# A minibinder against a Bacillus SocA domain protein

The target was a type II toxin-antitoxin system antitoxin SocA domain-containing protein from Bacillus.

Target sequence: MLQRSVLNKLYLMRMIHASEEVNGKTRLQKLVFETEKRTRKKGSTQTFNYKFIRWHYGPYSRELTEDIEFLVSKELVIKQNGMESYKLTPTGAKHLDRSSKIISQLFDESTMQETIEELLNFPLSSLLDKVYQENEIINYKMGEVIEDLKYVEVGV

Starting binder: MREEESEEERERRRREEFEELSRQFEILFSEEDRERARELLRRAFERGFSLEELKRIARRFMEGEITYEEVRRALGLEGSDELFLLLVQILRQR

Backbone model:
């Protein structure tokens, strides 16, 4: 049975809030992918839990797309007309604020913040190039699952 | 002079806050999440936990008195998703 992570939705709201506004689904997908990958590379599971496949613009998760659409349908996130950007609604911001304690216990916010600071404002083509190079995306076939290296580095 | 809140009033307010928080979290649940949460609570009861024990564990976790790993092990959960679903379900109970 395929099980969706309910925490992914909360973490999406947290990421959108930290970004203030995310311009486009493709950008959101890459920020989430990089945050998840970087967190897991540090040996932590305190992050998103999406399945990513190699698709036309690199890593893509259908579950992520469905989750952001869900958040929009619940009026926790708004998709701004004419800009195709995502921002928390006042209701979404209030829910997130009430969740801040739990998020801090379950989610690596610092890795997320570092990722946003590095990548959020890249031109989209530069963002894609960076994602492709760092993750060797060219080596995956279209539709192939991009496996996160689920390993824990032993501390020294 | 400000009126001081009694210990009974503080406890009632805390309980009301947790109940409201559970309703807010539940907005994020899909139908499948609700079914999973109910099943997780049933499993906890089958393992011998009382509702009062579960509420105490949930409160301590929410207040930072016990860690994620301590709660996960105590309740036999596989990960943070199950913890979150069960937590919300516990907070819904009267």
């Amino acid at each position: 049975m395929l099980q969706r992570s309910v925490l992914n939705k909360l973490y999406l709201m947290r990421m959108i809030h930290a970004s203030e506004e995310v311009n486009g689904k493709t950008r959101l997908q890459k920020l989430v992918f990089e945050t998840e990958k970087r967190t897991r590379k540090k040996g932590s599971t305190q992050t998103f839990n999406y399945k990513f496949i190699r698709w036309h613009y690199g890593p893509y998760s259908r579950e992520l797309t469905e989750d952001i659409e869900f958040l929009v349908s619940k009026e926790l996130v708004i998709k701004q007309n004419g800009m195709e950007s995502y921002k928390l609604t006042p209701t979404g911001a209030k829910h997130l604020d009430r969740s801040s304690k739990i998020i801090s216990q379950l989610f690596d916010e610092s890795t997320m913040q570092e990722t946003i600071e590095e990548l959020l404002n890249f031109p989209l083509s530069s963002l894609l190039d960076k994602v492709y190079q760092e993750n060797e995306i060219i080596n995956y076939k279209m539709g192939e699952v991009i496996e996160d290296l689920k390993y824990v580095e032993v501390g020294v | 002079m400000r009126e001081e809140e009694s210990e009974e009033e503080r406890e009632r307010r805390r309980r009301e806050e947790f109940e409201e928080l559970s309703r807010q979290f539940e907005i994020l649940f899909s139908e499948e999440d609700r079914e999973r949460a109910r099943e997780l609570l049933r499993r906890a009861f089958e393992r011998g936990f009382s509702l009062e024990e579960l509420k105490r564990i949930a409160r301590r976790f929410m207040e930072g008195e016990i860690t994620y790993e301590e709660v996960r092990r105590a309740l036999g959960l596989e990960g943070s998703d199950e913890l979150f679903l069960l937590l919300v379900q516990i907070l819904r109970q009267r």

All structures and binding effects here were model predictions, and experiments might show otherwise.

## Contacts with the target's N-terminal region and L106

The first trial, D81F, replaced a binder aspartate in helix 5 that hydrogen-bonded to the target's S5 and the backbone of V6 and L7. Predicted affinity decreased sharply. No reliable pose emerged, possibly because phenylalanine could not cap the start of a target helix as aspartate can.

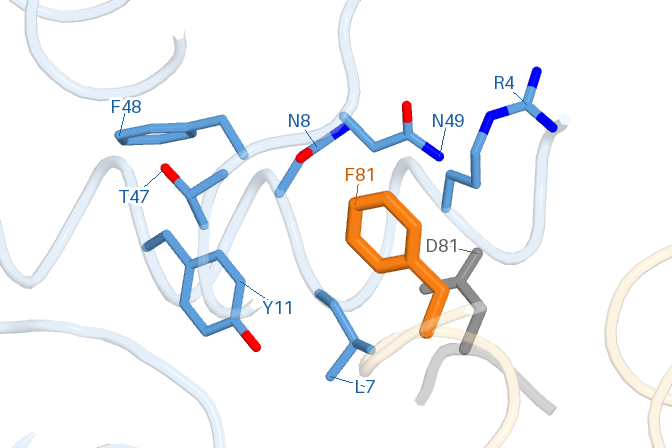
D81F is shown near target R4, L7 and Y11, with the old side chain gray, the new one orange and target residues blue. Each close-up shows one of several predicted models, with close polar atoms joined by dashes; only those that persist from model to model count as bonds in the text.

Y68M, in helix 4, exchanged a tyrosine that rested against target L106. The variant scored far below the starting design and could not be placed with confidence. A flexible methionine may have been a poor substitute for the broad ring.

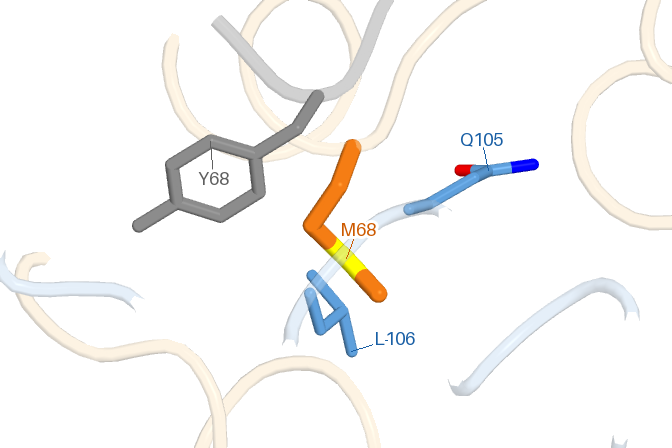
Y68M is shown with target Q105 and L106.

The next trial combined L28A in helix 1 with S80E and L85I in helix 5. Binder L28 had contacted target L10, S80 had grazed target L7 and L106, and L85 had met target V6. Together the substitutions were predicted to impair binding severely. The pose was uncertain, and although alanine offered less hydrophobic surface, no single change could be blamed.

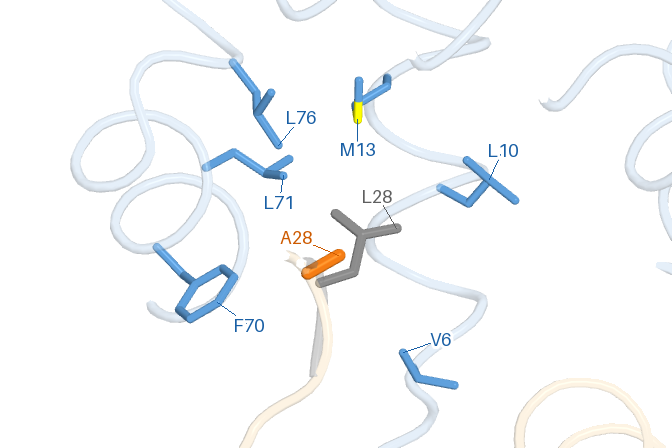
L28A is overlaid on the earlier pose, near target V6, L10 and M13.

I27R altered a helix 1 residue in faint contact with target F70, K74, L76 and H95. It was far inferior by the score. No dependable complex was modelled, but a positive charge near target K74 may have been unfavorable.

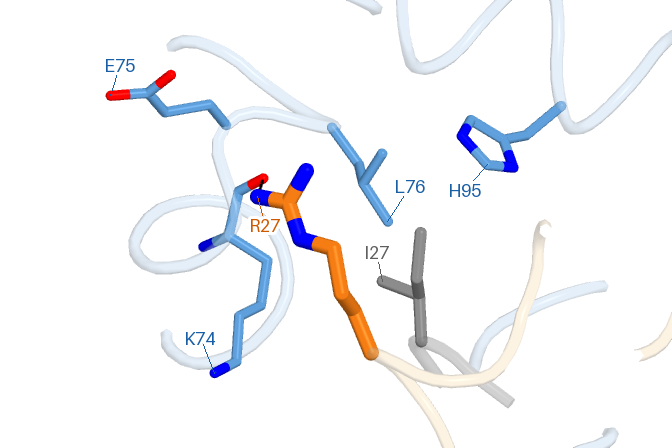
I27R is shown with target K74, E75, L76 and H95.

S80D placed a charge where the binder's serine skimmed target L7 and L106. Predicted affinity decreased. The binder adopted a different pose in which the aspartate had no lasting partner, suggesting that a carboxylate did not suit those leucines.

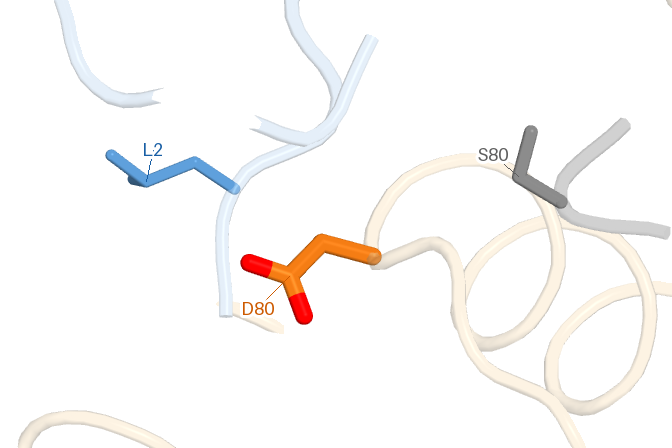
S80D is shown near target L2, with the old binder overlaid on the new pose.

I27V, E63D and D81P were tried together. Binder I27 had lightly touched the patch around target K74, E63 in helix 3 had brushed target K101, and D81 had hydrogen-bonded to target S5, V6 and L7. The combination scored far below the starting design. It gave no trustworthy pose, and the loss of the aspartate's hydrogen bonds was only one possible cause.

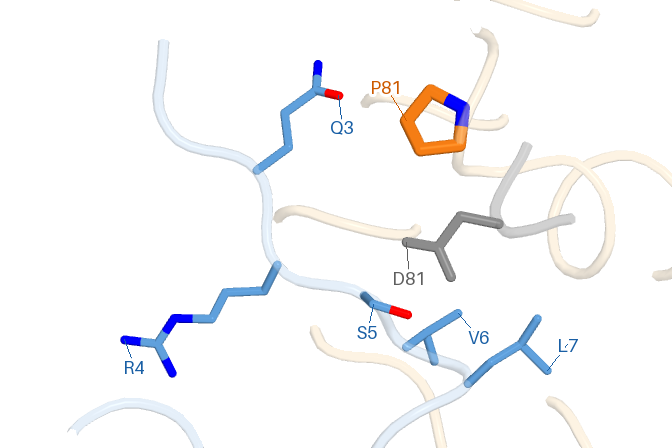
D81P is overlaid on the earlier pose, beside target S5, V6 and L7.

D33E lengthened a helix 2 residue that lay against target V6 and formed a salt bridge with K9. This was predicted to impair binding. Glutamate kept the bridge but lost the V6 contact, and binder R36 left target Q3, so preserving charge was apparently insufficient.

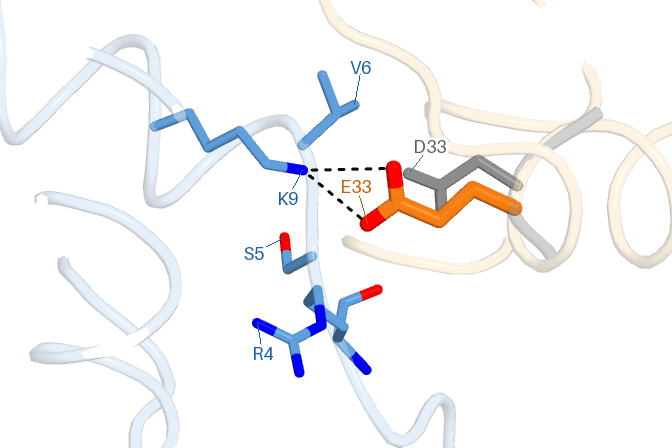
D33E is shown with target V6 and K9.

S80P returned to the serine at the fringe of target L7 and L106. The variant scored above the starting design and became the current lead. Proline packed against both leucines, probably because its nonpolar ring suited them, and it may also have steadied helix 5. Binder I27 and L87 gained contacts with target K74 and I102, respectively, and binder L28 gained a backbone hydrogen bond to target K9.

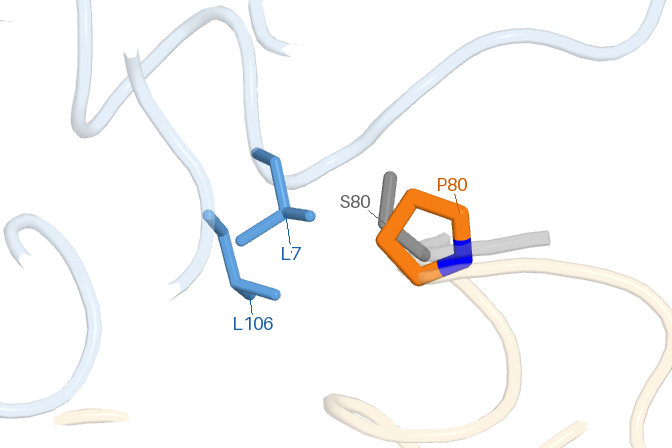
S80P is shown with target L7 and L106.

## The target helix bearing H95, R98 and I102

L21F enlarged a helix 1 leucine that leaned on target R98. It proved inferior to the current lead by the score. The ring settled on target I102, which binder F25 and F84 ceased to contact, so it may have displaced useful packing.

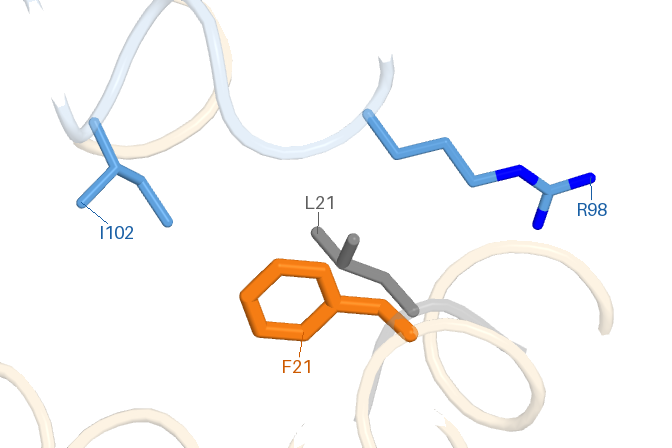
L21F is shown with target R98 and I102.

Another trial joined E20Y, D33V and L87F. Binder E20 in helix 1 had formed a salt bridge with target R98, D33 had only grazed target V6 and K9 in this lead, and L87 in helix 5 had met target I102. Predicted affinity decreased greatly. In a shifted pose, the tyrosine lay on target R98, the valine reached target Q3 and V6, and the phenylalanine had no stable contact. The missing salt bridge may have contributed, but its effect was not isolated.

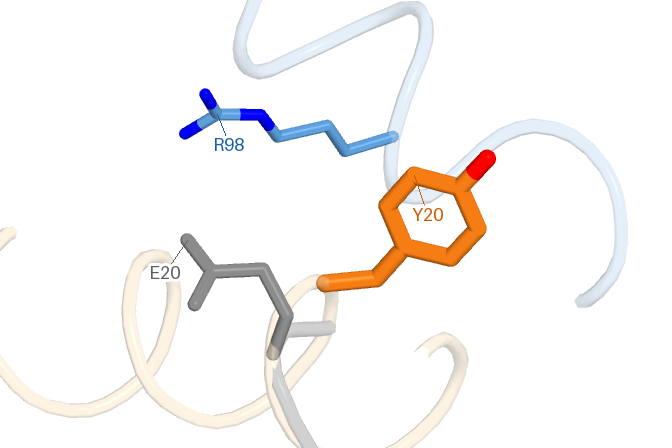
E20Y is shown beside target R98, with the old binder overlaid on the new pose.

Q24F, E78R and D81L came next. Binder Q24 in helix 1 had made a backbone hydrogen bond to target H95, the loop residue E78 had no regular partner, and D81 had hydrogen-bonded to target S5. The set was predicted to improve binding, and all three were carried forward with S80P.

The new phenylalanine nestled among target L10, M13, L76 and H95, the leucine met target L7 and V156, and the arginine remained unengaged. Added hydrophobic burial plausibly outweighed the lost hydrogen bonds and some lost helix 5 packing, although credit could not be divided. The aspartate was thus replaceable, at least in this setting.

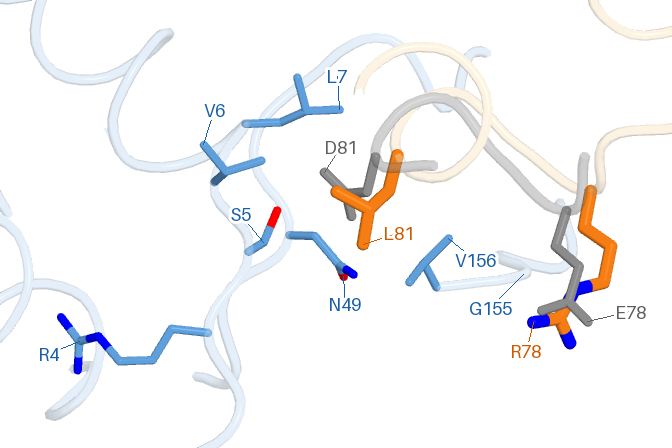
D81L and E78R are shown with target S5, L7, G155 and V156.

## Binder helices 1 and 2

E32I changed a helix 2 glutamate that had no consistent contact with the target. The variant scored far below the current lead. Isoleucine merely brushed target Q3, while binder F25 lost target L10 and S99, and binder L28 lost its hydrogen bond to target K9. The cost seemed to arise indirectly, through helix 1.

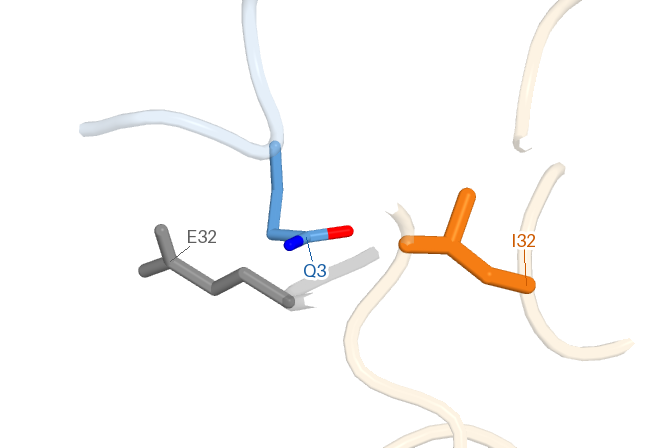
E32I is shown with target Q3.

L28D replaced the leucine that packed against target V6, K9 and L10 and made that backbone hydrogen bond. A large decrease in predicted affinity followed. Aspartate formed a salt bridge with target K9, but binder F24 came away from target L10 and M13. The ion pair probably could not repay the lost nonpolar packing, a reading consistent with the trial containing L28A.

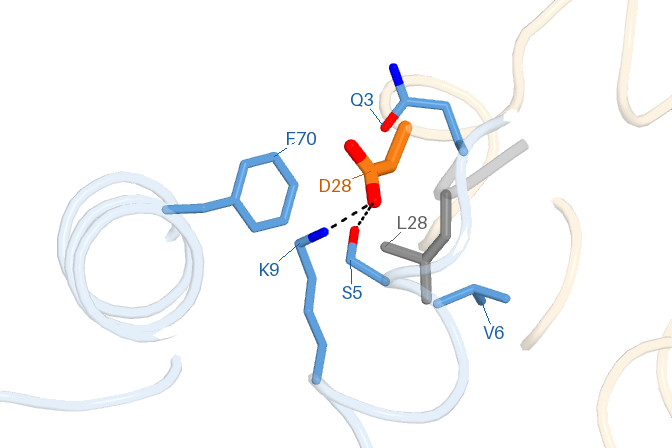
L28D is shown near target V6 and K9, with the old binder overlaid on the new pose.

F18D exchanged a helix 1 phenylalanine that made no sustained target contact. The variant was superior by the score and became the current lead. Aspartate also stayed clear of the target, while binder L87 regained target I102. The contacts did not readily explain the gain, which may have arisen within the binder itself.

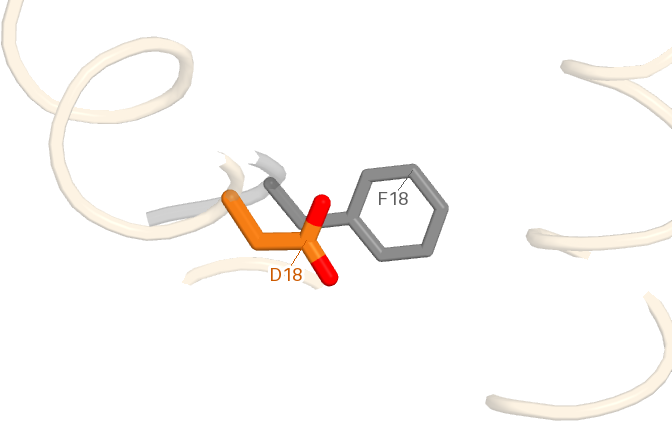
F18D is shown with no target residue near enough to draw.

E20W, R36Y and R78L were then combined. In the current lead, binder E20 paired with target R98, R36 in helix 2 hydrogen-bonded to the backbone of target G155, and R78 now rested on target V156. The substitutions were predicted to impair binding greatly.

Tryptophan spread across target K94, H95 and R98, tyrosine met target Q3, and leucine found no steady partner. Binder F25 lost its contacts with target L10, S99 and I102. New peripheral packing apparently failed to offset these losses and the missing polar links, though individual effects remained unknown.

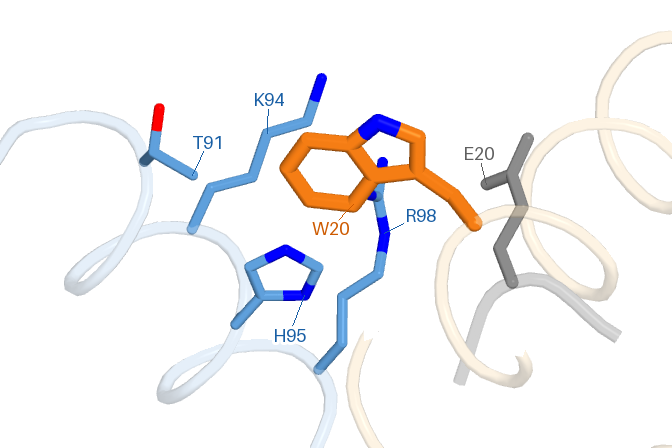
E20W is shown with target K94, H95 and R98.

## The surface around target V6, L7 and L10

F84Y added a hydroxyl to a helix 5 ring surrounded by target V6, L7, L10, I102 and L106. The result was far inferior by the score. Tyrosine kept all these contacts except L106, but binder F25 and L28 both lost target L10. Burying a polar group in so hydrophobic a site was the likely penalty.

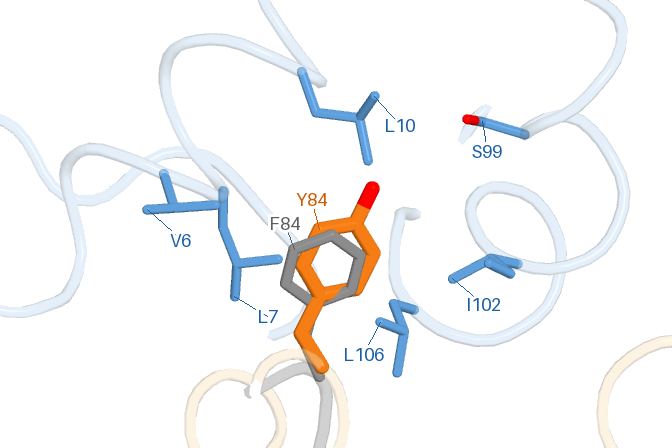
F84Y is shown among target V6, L7, L10, I102 and L106.

D33Y replaced an aspartate that by then only skirted target R4 and V6. Predicted affinity decreased. Tyrosine packed against target L2 and V6 and hydrogen-bonded to the backbone of Q3, yet binder L21 lost target R98, and binder F25 lost target L10 and S99. The local gains seemed to come at the expense of helix 1.

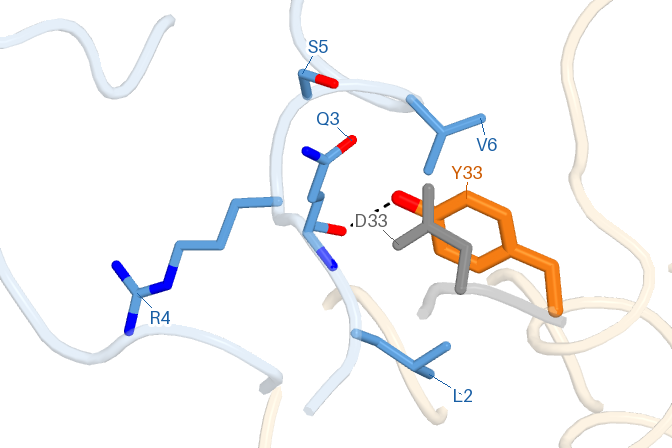
D33Y is shown with target L2, Q3, R4 and V6.

F24N, R36E and L81G were made together. Binder F24 had occupied the patch of target L10, M13, L76 and H95, R36 had engaged target G155, and L81 had contacted target L7, G155 and V156. The variant scored far below the current lead. Asparagine hydrogen-bonded to target H95 and S99, but glutamate and glycine scarcely reached target Q3 and L7, respectively. Lost hydrophobic bulk was a plausible cause, though it could not be separated from the charge reversal.

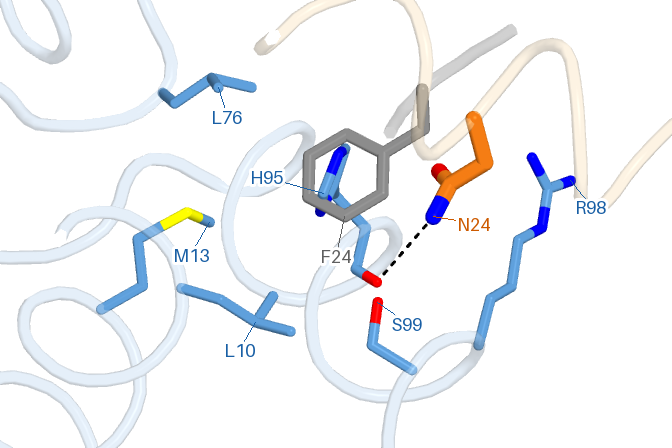
F24N is shown with target L10, M13, L76, H95 and S99.

## The interface as a whole

The best design carried F18D, Q24F, E78R, S80P and D81L. It scored far above the starting design, and its interface was modelled with confidence.

Final binder: MREEESEEERERRRREEDEELSRFFEILFSEEDRERARELLRRAFERGFSLEELKRIARRFMEGEITYEEVRRALGLRGPLELFLLLVQILRQR

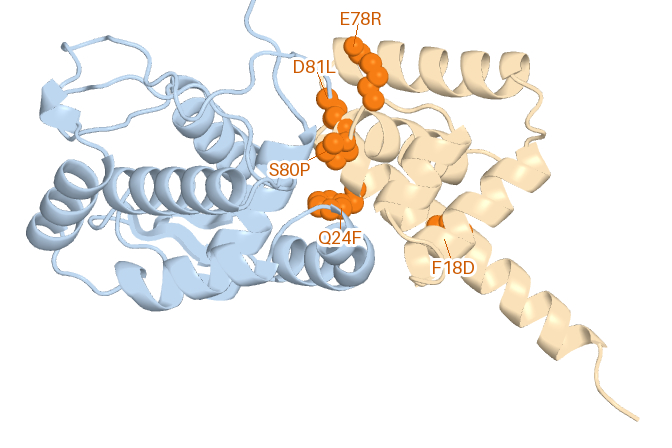
The final complex is shown with the target pale blue, the binder pale orange and side chains changed from the start as orange spheres.

The predictions favored a hydrophobic binder face, with F24, F25, L28 and F84 covering the target surface formed by V6, L7, L10, M13, L76, I102 and L106. Around it, they favored binder L21 against target R98, an aromatic Y68 against target L106, and the nonpolar P80 and L81 beside target V156. The best design also linked an acidic E20 to target R98 and a basic R36 to the backbone of target G155, and it had aspartate at position 18, away from the target. Evidence for binder positions 20, 24, 36 and 78, and for leucine at 81, came only from combined substitutions.

The predictions disfavored a carboxylate at binder position 28 or 80, arginine at 27, isoleucine at 32, a hydroxyl on F84, phenylalanine at 21 or 81, and larger residues at 33. New contacts at the rim generally did not pay when they cost the binder its helix 1 packing.